Client: How can a nanobody grip a site where greasy side chains lie among acidic ones and exposed backbone? The target is a calcineurin-like phosphoesterase domain-containing protein from Desulforamulus ferrireducens.

The target sequence is: MLGRIFIPPTLLESTEKKVLHLSDTPTTLYPAIQQLISSLKPDVVIHTGDLADDIKLENNPHLLAYYSRSIVPLLAALENSQAEQLFIVPGNHDHVDVITQHIQKIELLPEGSQLQIGCSTFGLAHRLKKLPQQAEFHLYGHNFRQPLHEQQDAHYLNGLNHIHVILLPSNRIFKISYPWSTNHDRRMTKNLPKTI

The starting nanobody, numbered sequentially like the target, is: QVQLVETGGGLVQAGGSLRLSCAASGSTSNLRTAGWFRQAPGKEREFVATISLRFDATYYADSVKGRFTISRDNGKNMVYLQMHSLKPEDTAIYYCAADWKYIGPRPERFDYWGQGTQVTVSS

Co-folded model of the target and the binder:
């Protein structure tokens, strides 16, 4: 029921800059994300899209008002965090104009954006095929696809599969499991709740 | 109020390089984003590149990826477009634009625009 996100002790003890990567988050995950951010205290948070993934807004455009209210706790958790840099790459189930109504510190970036954090380059997209051609870290989500051909000396991190924490400047990557119910809550089956 | 002035346009041979500059003046401390757009005769204004003025996140049109680089100079209120491997189809008036919370390719969302600078690429 309640899924806790386990944080390795070595990660909590690190003094390096912490980059937290999330993607395709169902609304039921938001309390666990708030606890994660409070414990980990990441310096940078990057969400690679589908903020309220259980709503499937692209397929349910009539739920826009519900989407707008539903994303508020996640955006508030990010805005109120100690993170110095906050980025969202909107996905296919997101609405850019609605998101901009709720943010101040957060920057919205289109798919294919490039970013430098410390001495490391990041390529960001929701969908794998929209990633820029060159970066040291490619962050994405959307589905379980993996690249057929990887750029040499690059890391491809699918935020649907794992929560990632990247330590800079060491470039250590921690792959942290989502709670076991997360894929069900993303409505990856046909048994999703219909009450709102 | 914000004024944007582009410089660095001109005539260059195909395969050549050019660097455009955009100087911002006025109440610039609240600007979040800047970008470059271009318009060839008889065509609609086309997105080229954008940059976040706080964190230097960048986004490029597919037609210029790998050839153009957007950058900025914090201390001078300057945004640059470094163009390499120029092609005749890059010929256009290049416009600097500023200010929106999203660096995506939506010209109608940018509040401030420069007058433009002509880039002509000869074969």
């Amino acid at each position: 029921m309640l899924g806790r996100i386990f944080i390795p002790p070595t990660l909590l003890e690190s003094t390096e800059k912490k980059v937290l990567h999330l993607s395709d988050t169902p609304t039921t995950l938001y309390p666990a994300i708030q606890q994660l951010i409070s414990s980990l205290k990441p310096d940078v948070v990057i969400h690679t899209g589908d903020l309220a993934d259980d709503i499937k807004l692209e397929n349910n455009p009539h739920l826009l008002a519900y989407y707008s209210r539903s994303i508020v706790p996640l955006l508030a958790a990010l805005e109120n965090s100690q993170a110095e840099q906050l980025f969202i790459v909107p996905g296919n189930h997101d609405h850019v104009d609605v998101i901009t109504q709720h943010i101040q510190k957060i920057e919205l970036l289109p798919e294919g954006s490039q970013l430098q954090i410390g001495c490391s380059t990041f390529g960001l997209a929701h969908r794998l095929k929209k990633l820029p051609q060159q970066a040291e870290f490619h962050l994405y989500g959307h589905n379980f696809r993996q690249p057929l051909h990887e750029q040499q000396d690059a890391h491809y991190l699918n935020g649907l599969n794992h929560i990632h924490v990247i330590l800079l400047p060491s470039n250590r990557i921690f792959k942290i499991s989502y709670p076991w119910s997360t894929n069900h809550d993303r409505r990856m089956t046909k048994n999703l709740p219909k009450t709102i | 109020q914000v004024q944007l002035v582009e410089t660095g346009g001109g005539l260059v041979q195909a395969g050549g390089s050019l660097r455009l500059s955009c100087a911002a003046s006025g109440s610039t401390s609240n600007l979040r984003t800047a970008g470059w757009f271009r318009q060839a005769p008889g065509k609609e204004r086309e997105f080229v590149a954008t940059i976040s003025l706080r964190f230097d996140a960048t986004y490029y049109a597919d037609s210029v990826k790998g050839r153009f680089t957007i950058s900025r100079d914090n201390g001078k209120n300057m945004v640059y477009l470094q163009m390499h491997s120029l092609k005749p189809e890059d010929t256009a008036i290049y416009y600097c634009a500023a200010d929106w919370k999203y660096i995506g390719p939506r010209p109608e969302r940018f509040d401030y625009w420069g007058q433009g600078t002509q880039v002509t690429v000869s074969s």

Consultant: It has to cover the nonpolar patches while giving partners to the polar groups it buries. All structures and binding effects here are computed from modelled interfaces, not measured.

Client: How is binding affected by F55G?

Consultant: Negatively, in the prediction. The binder's Phe55, in CDR2, rests against the target's Gln85, Phe87 and Glu107. Glycine has no side chain to cover that surface and only grazes it. The binder's Arg54 also loses its hydrogen bond to the target's Lys105 backbone, so the ring may help position its neighbor.

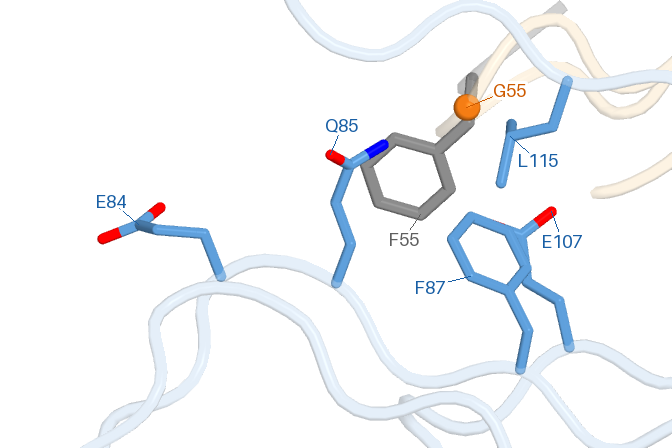
F55G beside the target's Gln85, Phe87 and Glu107, with the old side chain gray, the new one orange and target residues blue. The close-ups each come from a single predicted structure, whose polar contacts are dashed; a bond that most other predictions lack is treated as absent in the text.

Client: Suppose we introduce R32Q+D56E. What happens to binding?

Consultant: Predicted binding stays put, so we keep the starting design. In CDR1, Arg32 hydrogen-bonds to the target's Gln104 backbone, which the shorter glutamine merely brushes. In CDR2, either acid at 56 just skims the target's Gln114. That hydrogen bond seems dispensable here.

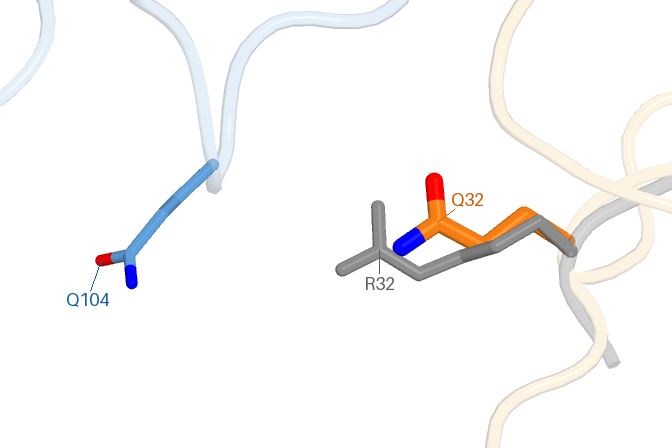
R32Q with the target's Gln104.

Client: Imagine a version differing from the current lead only by F55Y+Y102L. How does its affinity compare?

Consultant: Its predicted affinity is lower. Tyr55 keeps phenylalanine's partners, but Arg54 loses its backbone bond. In CDR3, Tyr102 spans the target's Val96, Leu108, Leu109 and Pro110, whereas leucine holds only Leu108. Either change could be responsible.

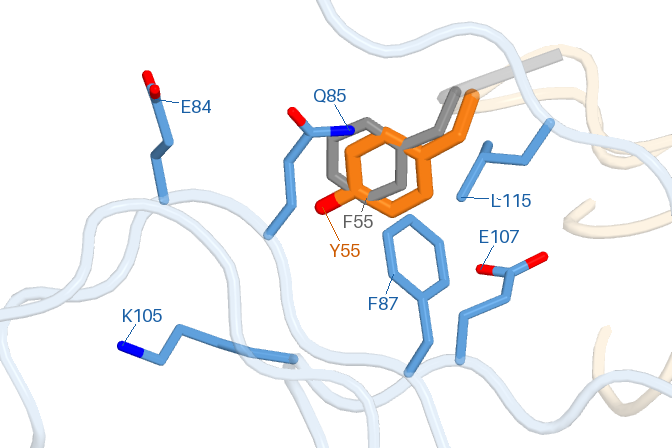
F55Y near the target's Gln85, Phe87 and Glu107.

Client: Tighter or looser binding after R32Y+Y102L+I103M?

Consultant: Much looser, as modelled. Tyr32 gives up the Gln104 bond and finds no stable partner. Leu102 retains only the target's Val96. The binder's Ile103 touches the target's Leu109 and Pro110, but flexible methionine keeps just Pro110. Thinner coverage of this nonpolar patch plausibly contributes.

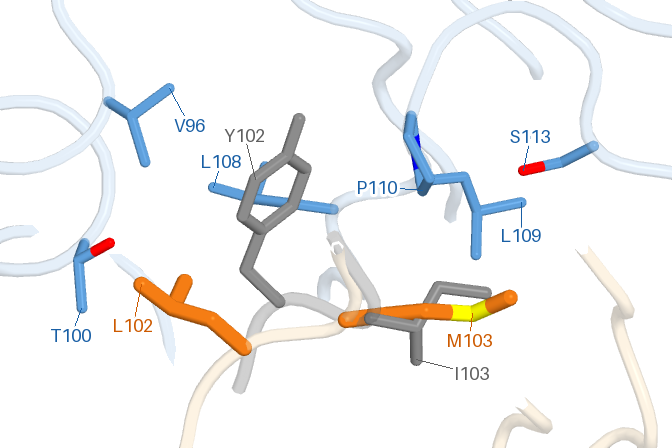
Y102L and I103M near the target's Val96, Leu108, Leu109 and Pro110.

Client: Is Y102G+G104T harmful or helpful?

Consultant: Helpful, the prediction says, and this candidate becomes the current lead. Gly102 only grazes the target's Val96, and Thr104 loses glycine's faint touch on Pro110. However, the binder's Ile103 now also reaches the target's Pro90, Val96 and Leu108. Removing the ring may let isoleucine settle into the patch, though threonine could also reshape CDR3.

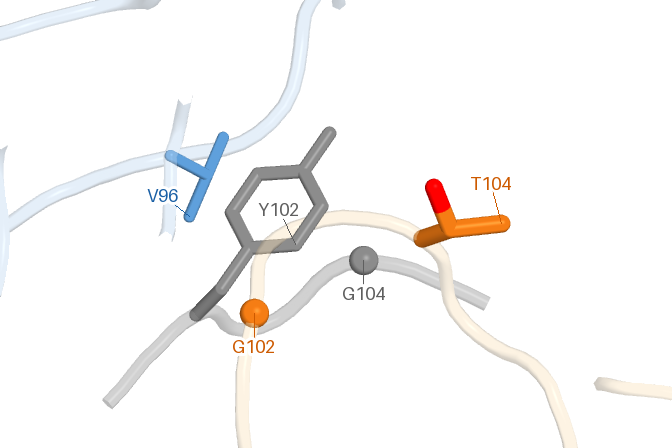
Y102G and G104T with the target's Val96, the old binder laid onto the new pose.

Client: How does R54Q+W100F affect binding?

Consultant: Very negatively, by prediction. In the current lead, Arg54 bonds to the target's Lys105 backbone and forms a salt bridge with Glu107. Neutral glutamine does neither, and Phe55 also loses Glu107. In CDR3, Trp100 leans on the target's Pro110, while the smaller phenylalanine has no lasting contact. Both losses may matter.

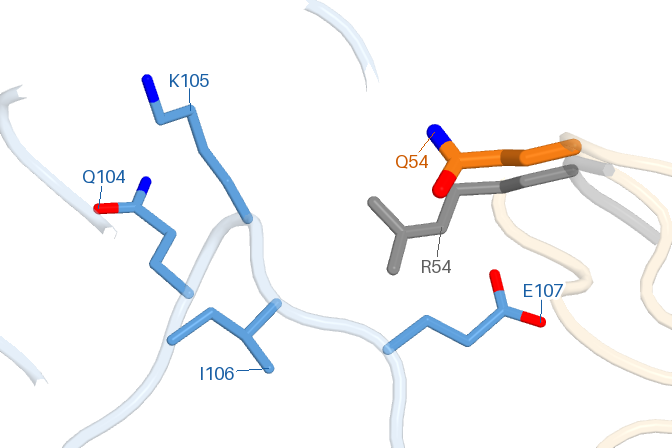
R54Q beside the target's Lys105 and Glu107.

Client: What happens if we introduce I103L+P107A?

Consultant: Predicted binding decreases. Leu103 branches differently from isoleucine and misses the target's Leu108, while keeping the other partners. The binder's position 107 has no steady contact either way, though losing proline could loosen CDR3. Ala57 gains the target's Leu115, but Arg54 loses its salt bridge, suggesting that the binder shifts.

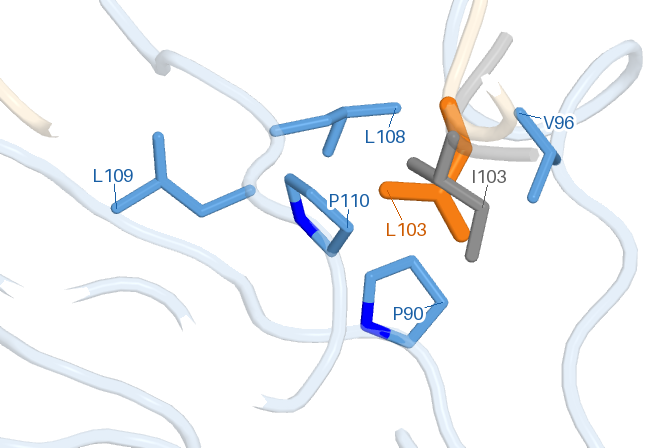
I103L among the target's Pro90, Val96, Leu108, Leu109 and Pro110.

Client: How would a version with R54I+D56S+R109G compare?

Consultant: Its expected affinity is far lower, and the model cannot place it reliably. Isoleucine can supply neither of Arg54's polar interactions. In the current lead, the binder's Asp56 and Arg109 only brush the target's Gln114 and Asp97, respectively, so I suspect position 54 most, without proof.

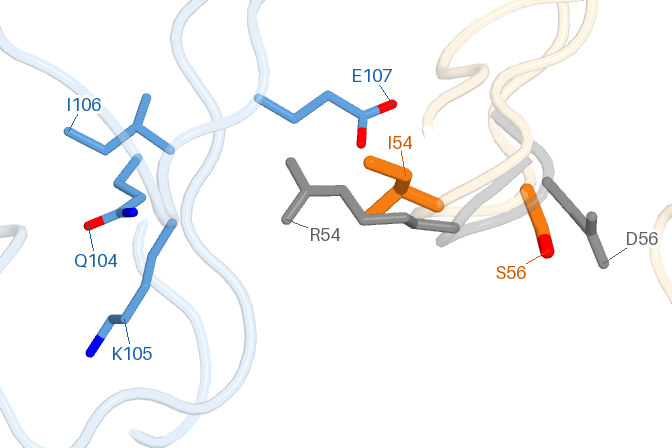
R54I and D56S near the target's Lys105 and Glu107, the variant laid onto the earlier design's pose.

Client: Tighter or looser with S52D+R54H+A57V?

Consultant: Far looser in the prediction, with no dependable binding geometry. Ser52, in CDR2, hydrogen-bonds to the target's Glu107, which aspartate would probably repel. Histidine is shorter than arginine and mostly uncharged. Valine adds bulk where Ala57 meets the target's Leu109. These possible costs cannot be separated.

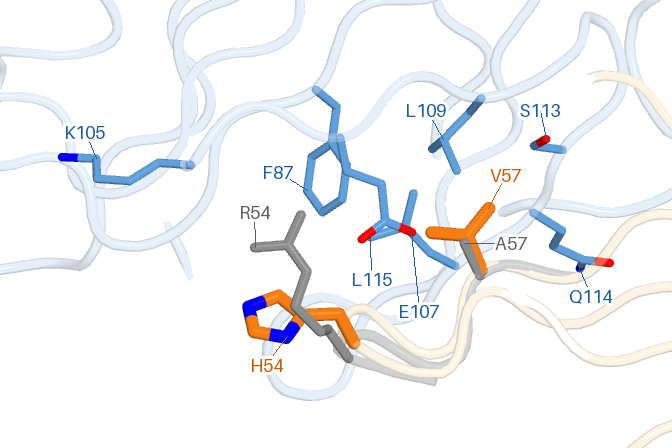
R54H and A57V near the target's Lys105, Glu107 and Leu109, the variant laid onto the earlier design's pose.

Client: Does R54K+A57S+T58Y harm or help?

Consultant: It is predicted to harm greatly, and the docking is uncertain. Lysine keeps the charge but lacks arginine's broad array of hydrogen-bond donors. Serine puts a hydroxyl by the target's nonpolar Leu109. Thr58 pairs backbone to backbone with the target's Gln114, an arrangement that bulky tyrosine might disturb.

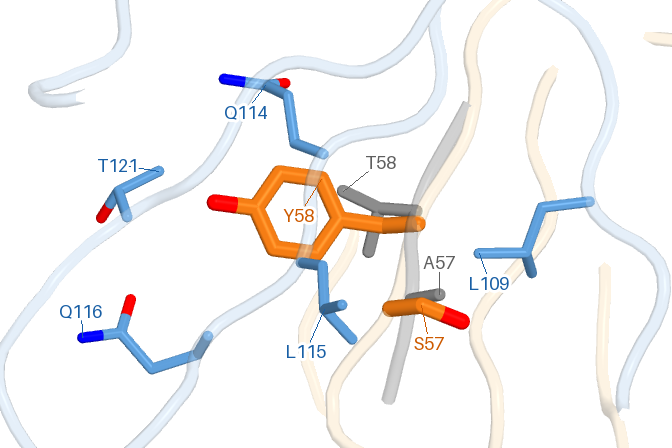
T58Y and A57S near the target's Leu109, Gln114 and Leu115.

Client: How is binding affected by N30S+S52G+W100R?

Consultant: It isn't, really, as computed, and the current lead stays. Position 30, in CDR1, has no regular partner either way. Gly52 drops the bond to the target's Glu107, and Arg100 leaves Pro110, which the binder's Pro105 picks up. Phe55 and Ile103 also shed contacts. That exchange hardly explains the tie, but Ser52 and Trp100 appear replaceable here.

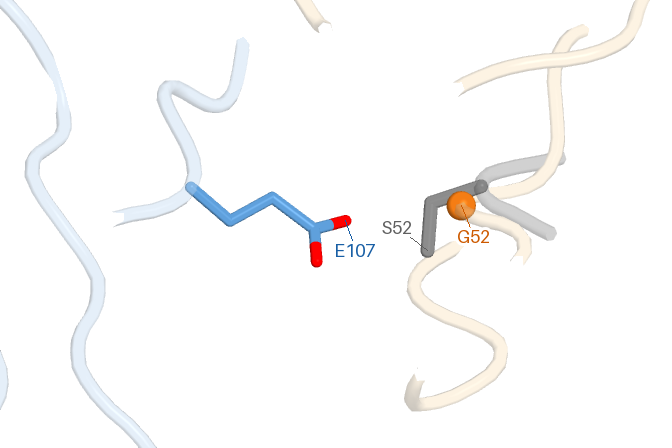
S52G with the target's Glu107.

Client: Say we introduce F55Y+T58A+Y59S. What happens?

Consultant: Predicted binding decreases sharply. Tyr55 keeps the same partners, Ala58 preserves the backbone pairing, and Ala57 gains the target's Leu115. Tyr59, in CDR2, lies across the target's Pro110 and Gly112; serine keeps Pro110 and bonds to the Glu111 backbone. That bond may be poor compensation for a broad ring, though the other changes could contribute.

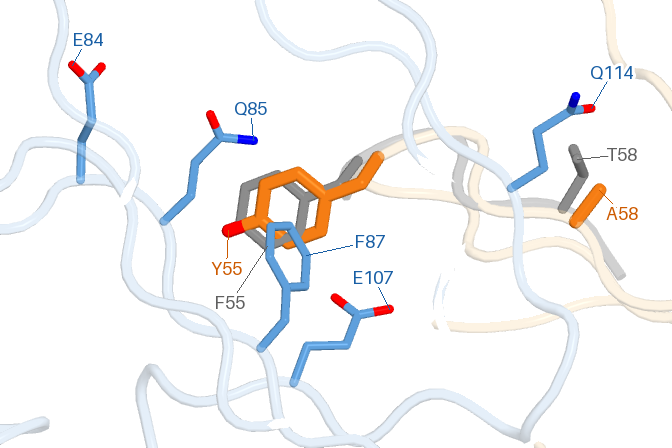
F55Y and T58A near the target's Gln85, Phe87, Glu107 and Gln114.

Client: Imagine the current lead with D56G+G102F+F110Y. How does its affinity compare?

Consultant: Its predicted affinity is higher, making it the current lead. Where Gly102 offered almost nothing, phenylalanine meets the target's Thr100, Ile103, Glu107 and Leu108. The binder's Ile103 gives up Pro90 and Val96, and Arg54 loses its backbone bond. Position 56 still only skims Gln114, and the binder's 110, in CDR3, has no steady partner. The ring's added coverage is a plausible cause, but it isn't isolated.

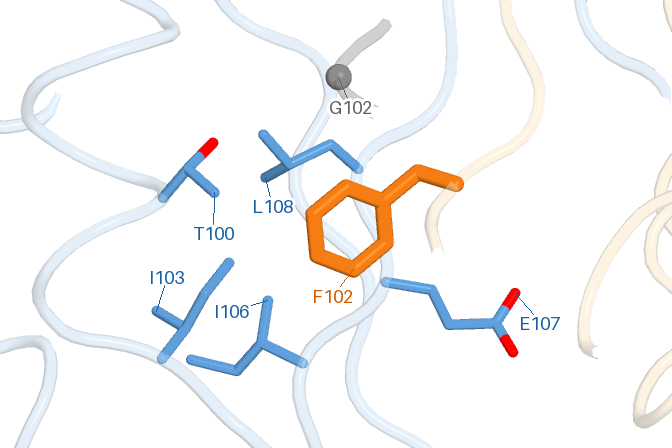
G102F near the target's Thr100, Ile103, Glu107 and Leu108, the old binder laid onto the new pose.

Client: Tighter or looser binding after T33A?

Consultant: Tighter, as modelled, so this change joins the current lead. Neither threonine nor alanine at this CDR1 position makes steady contact with the target, yet Arg54 regains its bond to the target's Lys105 backbone. The smaller side chain may give the neighboring CDR2 room to settle.

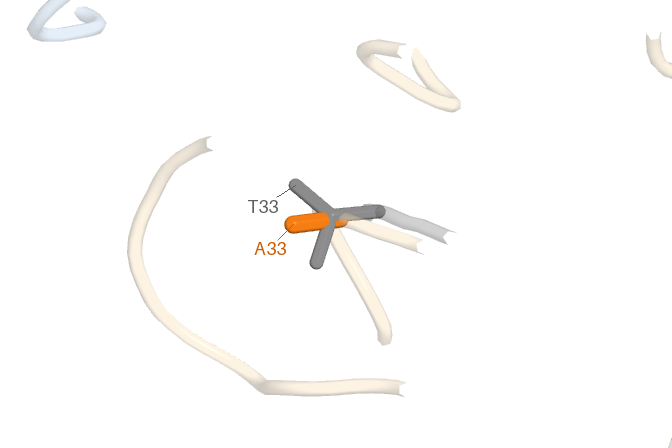
T33A, with no target residue close enough to be drawn.

Client: Is F55M harmful or helpful?

Consultant: Harmful, according to the prediction. Methionine touches the same target residues, Gln85, Phe87 and Glu107, so the contacts alone don't explain it. A rigid, flat ring may suit Phe87 better than a flexible chain does.

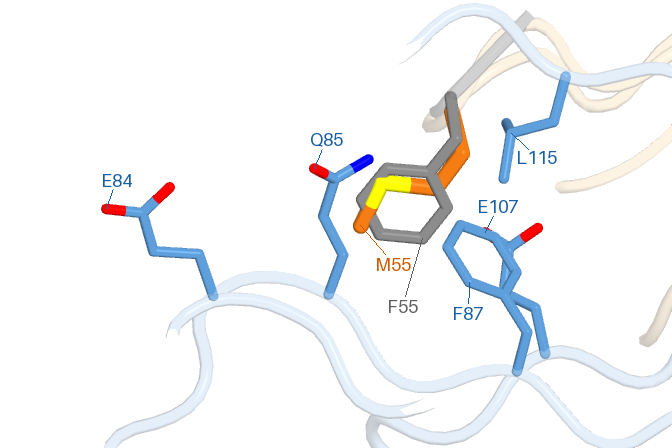
F55M beside the target's Gln85, Phe87 and Glu107.

Client: What effect does R54A+A57V have on binding?

Consultant: A strongly negative one is predicted, and no convincing complex emerges. Alanine removes Arg54's links to the target's Lys105 and Glu107. Valine may crowd the spot where Ala57 nestles against the target's Leu109 and Leu115, but it always comes with a change at 54, so its own cost is unknown.

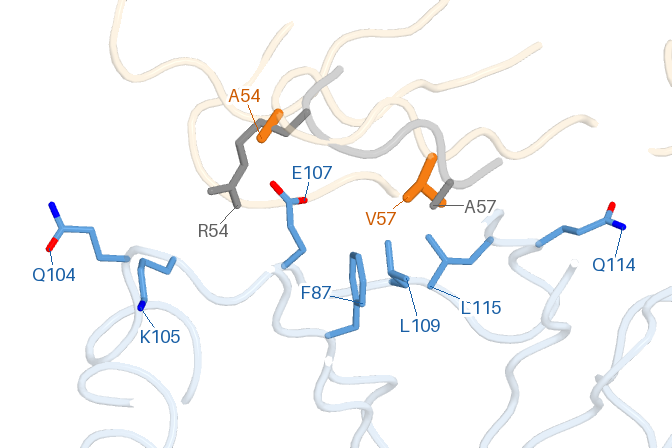
A57V and R54A near the target's Lys105, Glu107, Leu109 and Leu115.

Client: And what happens if we introduce R54T?

Consultant: Predicted binding decreases. Threonine hydrogen-bonds to the target's Glu107 but provides neither the salt bridge nor the Lys105 backbone bond. Phe102 gains the target's Thr100, which evidently doesn't compensate. This single change suggests that arginine's reach and charge are worth more than one neutral hydrogen bond.

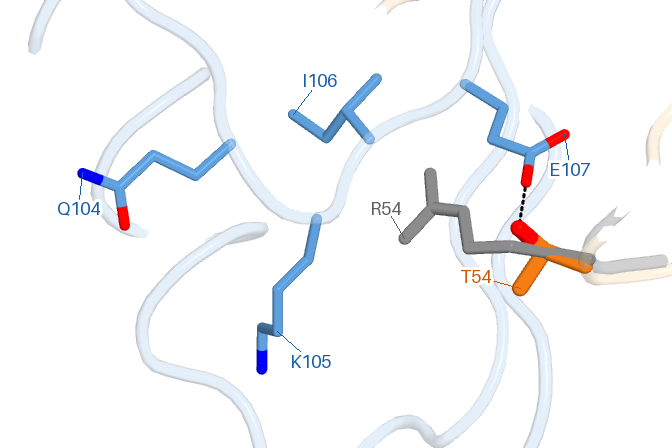
R54T beside the target's Lys105 and Glu107.

Client: How would a version with F55L+Y59D compare?

Consultant: Its expected affinity is far lower, with no trustworthy placement on the target. Leucine removes the flat ring beside the target's Phe87. Aspartate replaces the ring covering the target's Pro110 through Ser113 and brings a negative charge near Glu111. Either could undermine the fit.

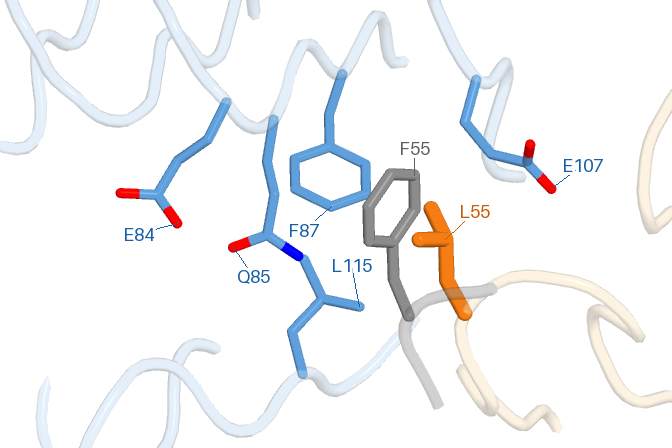
F55L near the target's Gln85, Phe87 and Glu107.

Client: Which design comes out best overall?

Consultant: The one carrying T33A+D56G+Y102F+G104T+F110Y relative to the start. Its predicted binding is far better, and its interface is modelled with confidence.

Its sequence is: QVQLVETGGGLVQAGGSLRLSCAASGSTSNLRAAGWFRQAPGKEREFVATISLRFGATYYADSVKGRFTISRDNGKNMVYLQMHSLKPEDTAIYYCAADWKFITPRPERYDYWGQGTQVTVSS

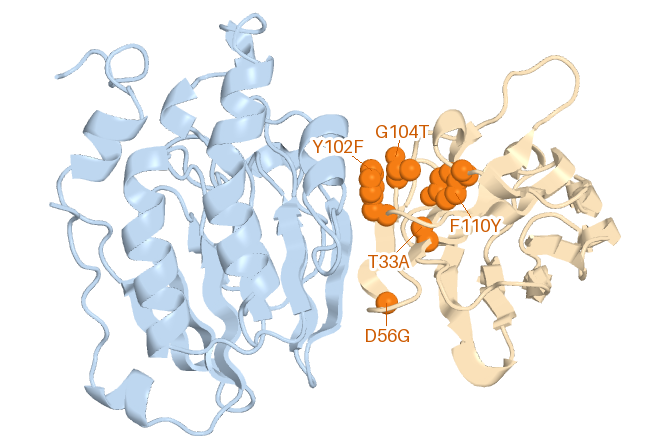
The whole final complex, with the target pale blue, the binder pale orange and side chains that differ from the start as orange spheres.

Client: So what does this target want from a binder?

Consultant: The predictions favor a CDR2 that combines charge with flat rings. They prefer Arg54 linking the target's Glu107 and Lys105 backbone, and Phe55 against Gln85 and Phe87; single changes support both. Less directly, they favor small Ala57 by Leu109 and Leu115, backbone pairing between position 58 and Gln114, and Tyr59 across Pro110 through Ser113.

In CDR3, they favor nonpolar cover, with Phe102 on the target's Val96 and Leu108, and Ile103 and Pro105 around Pro110, although glycine at 102 also features in an improved candidate. The binder's Arg109 pairs with the target's Asp97, but its value isn't isolated. Ala33 appears to help indirectly, while the hydrogen bonds from Arg32 and Ser52 seem negotiable.

They argue against replacing Arg54 or Phe55 and, from combined changes only, against shrinking Tyr59 or placing acids beside the target's Glu107 and Glu111.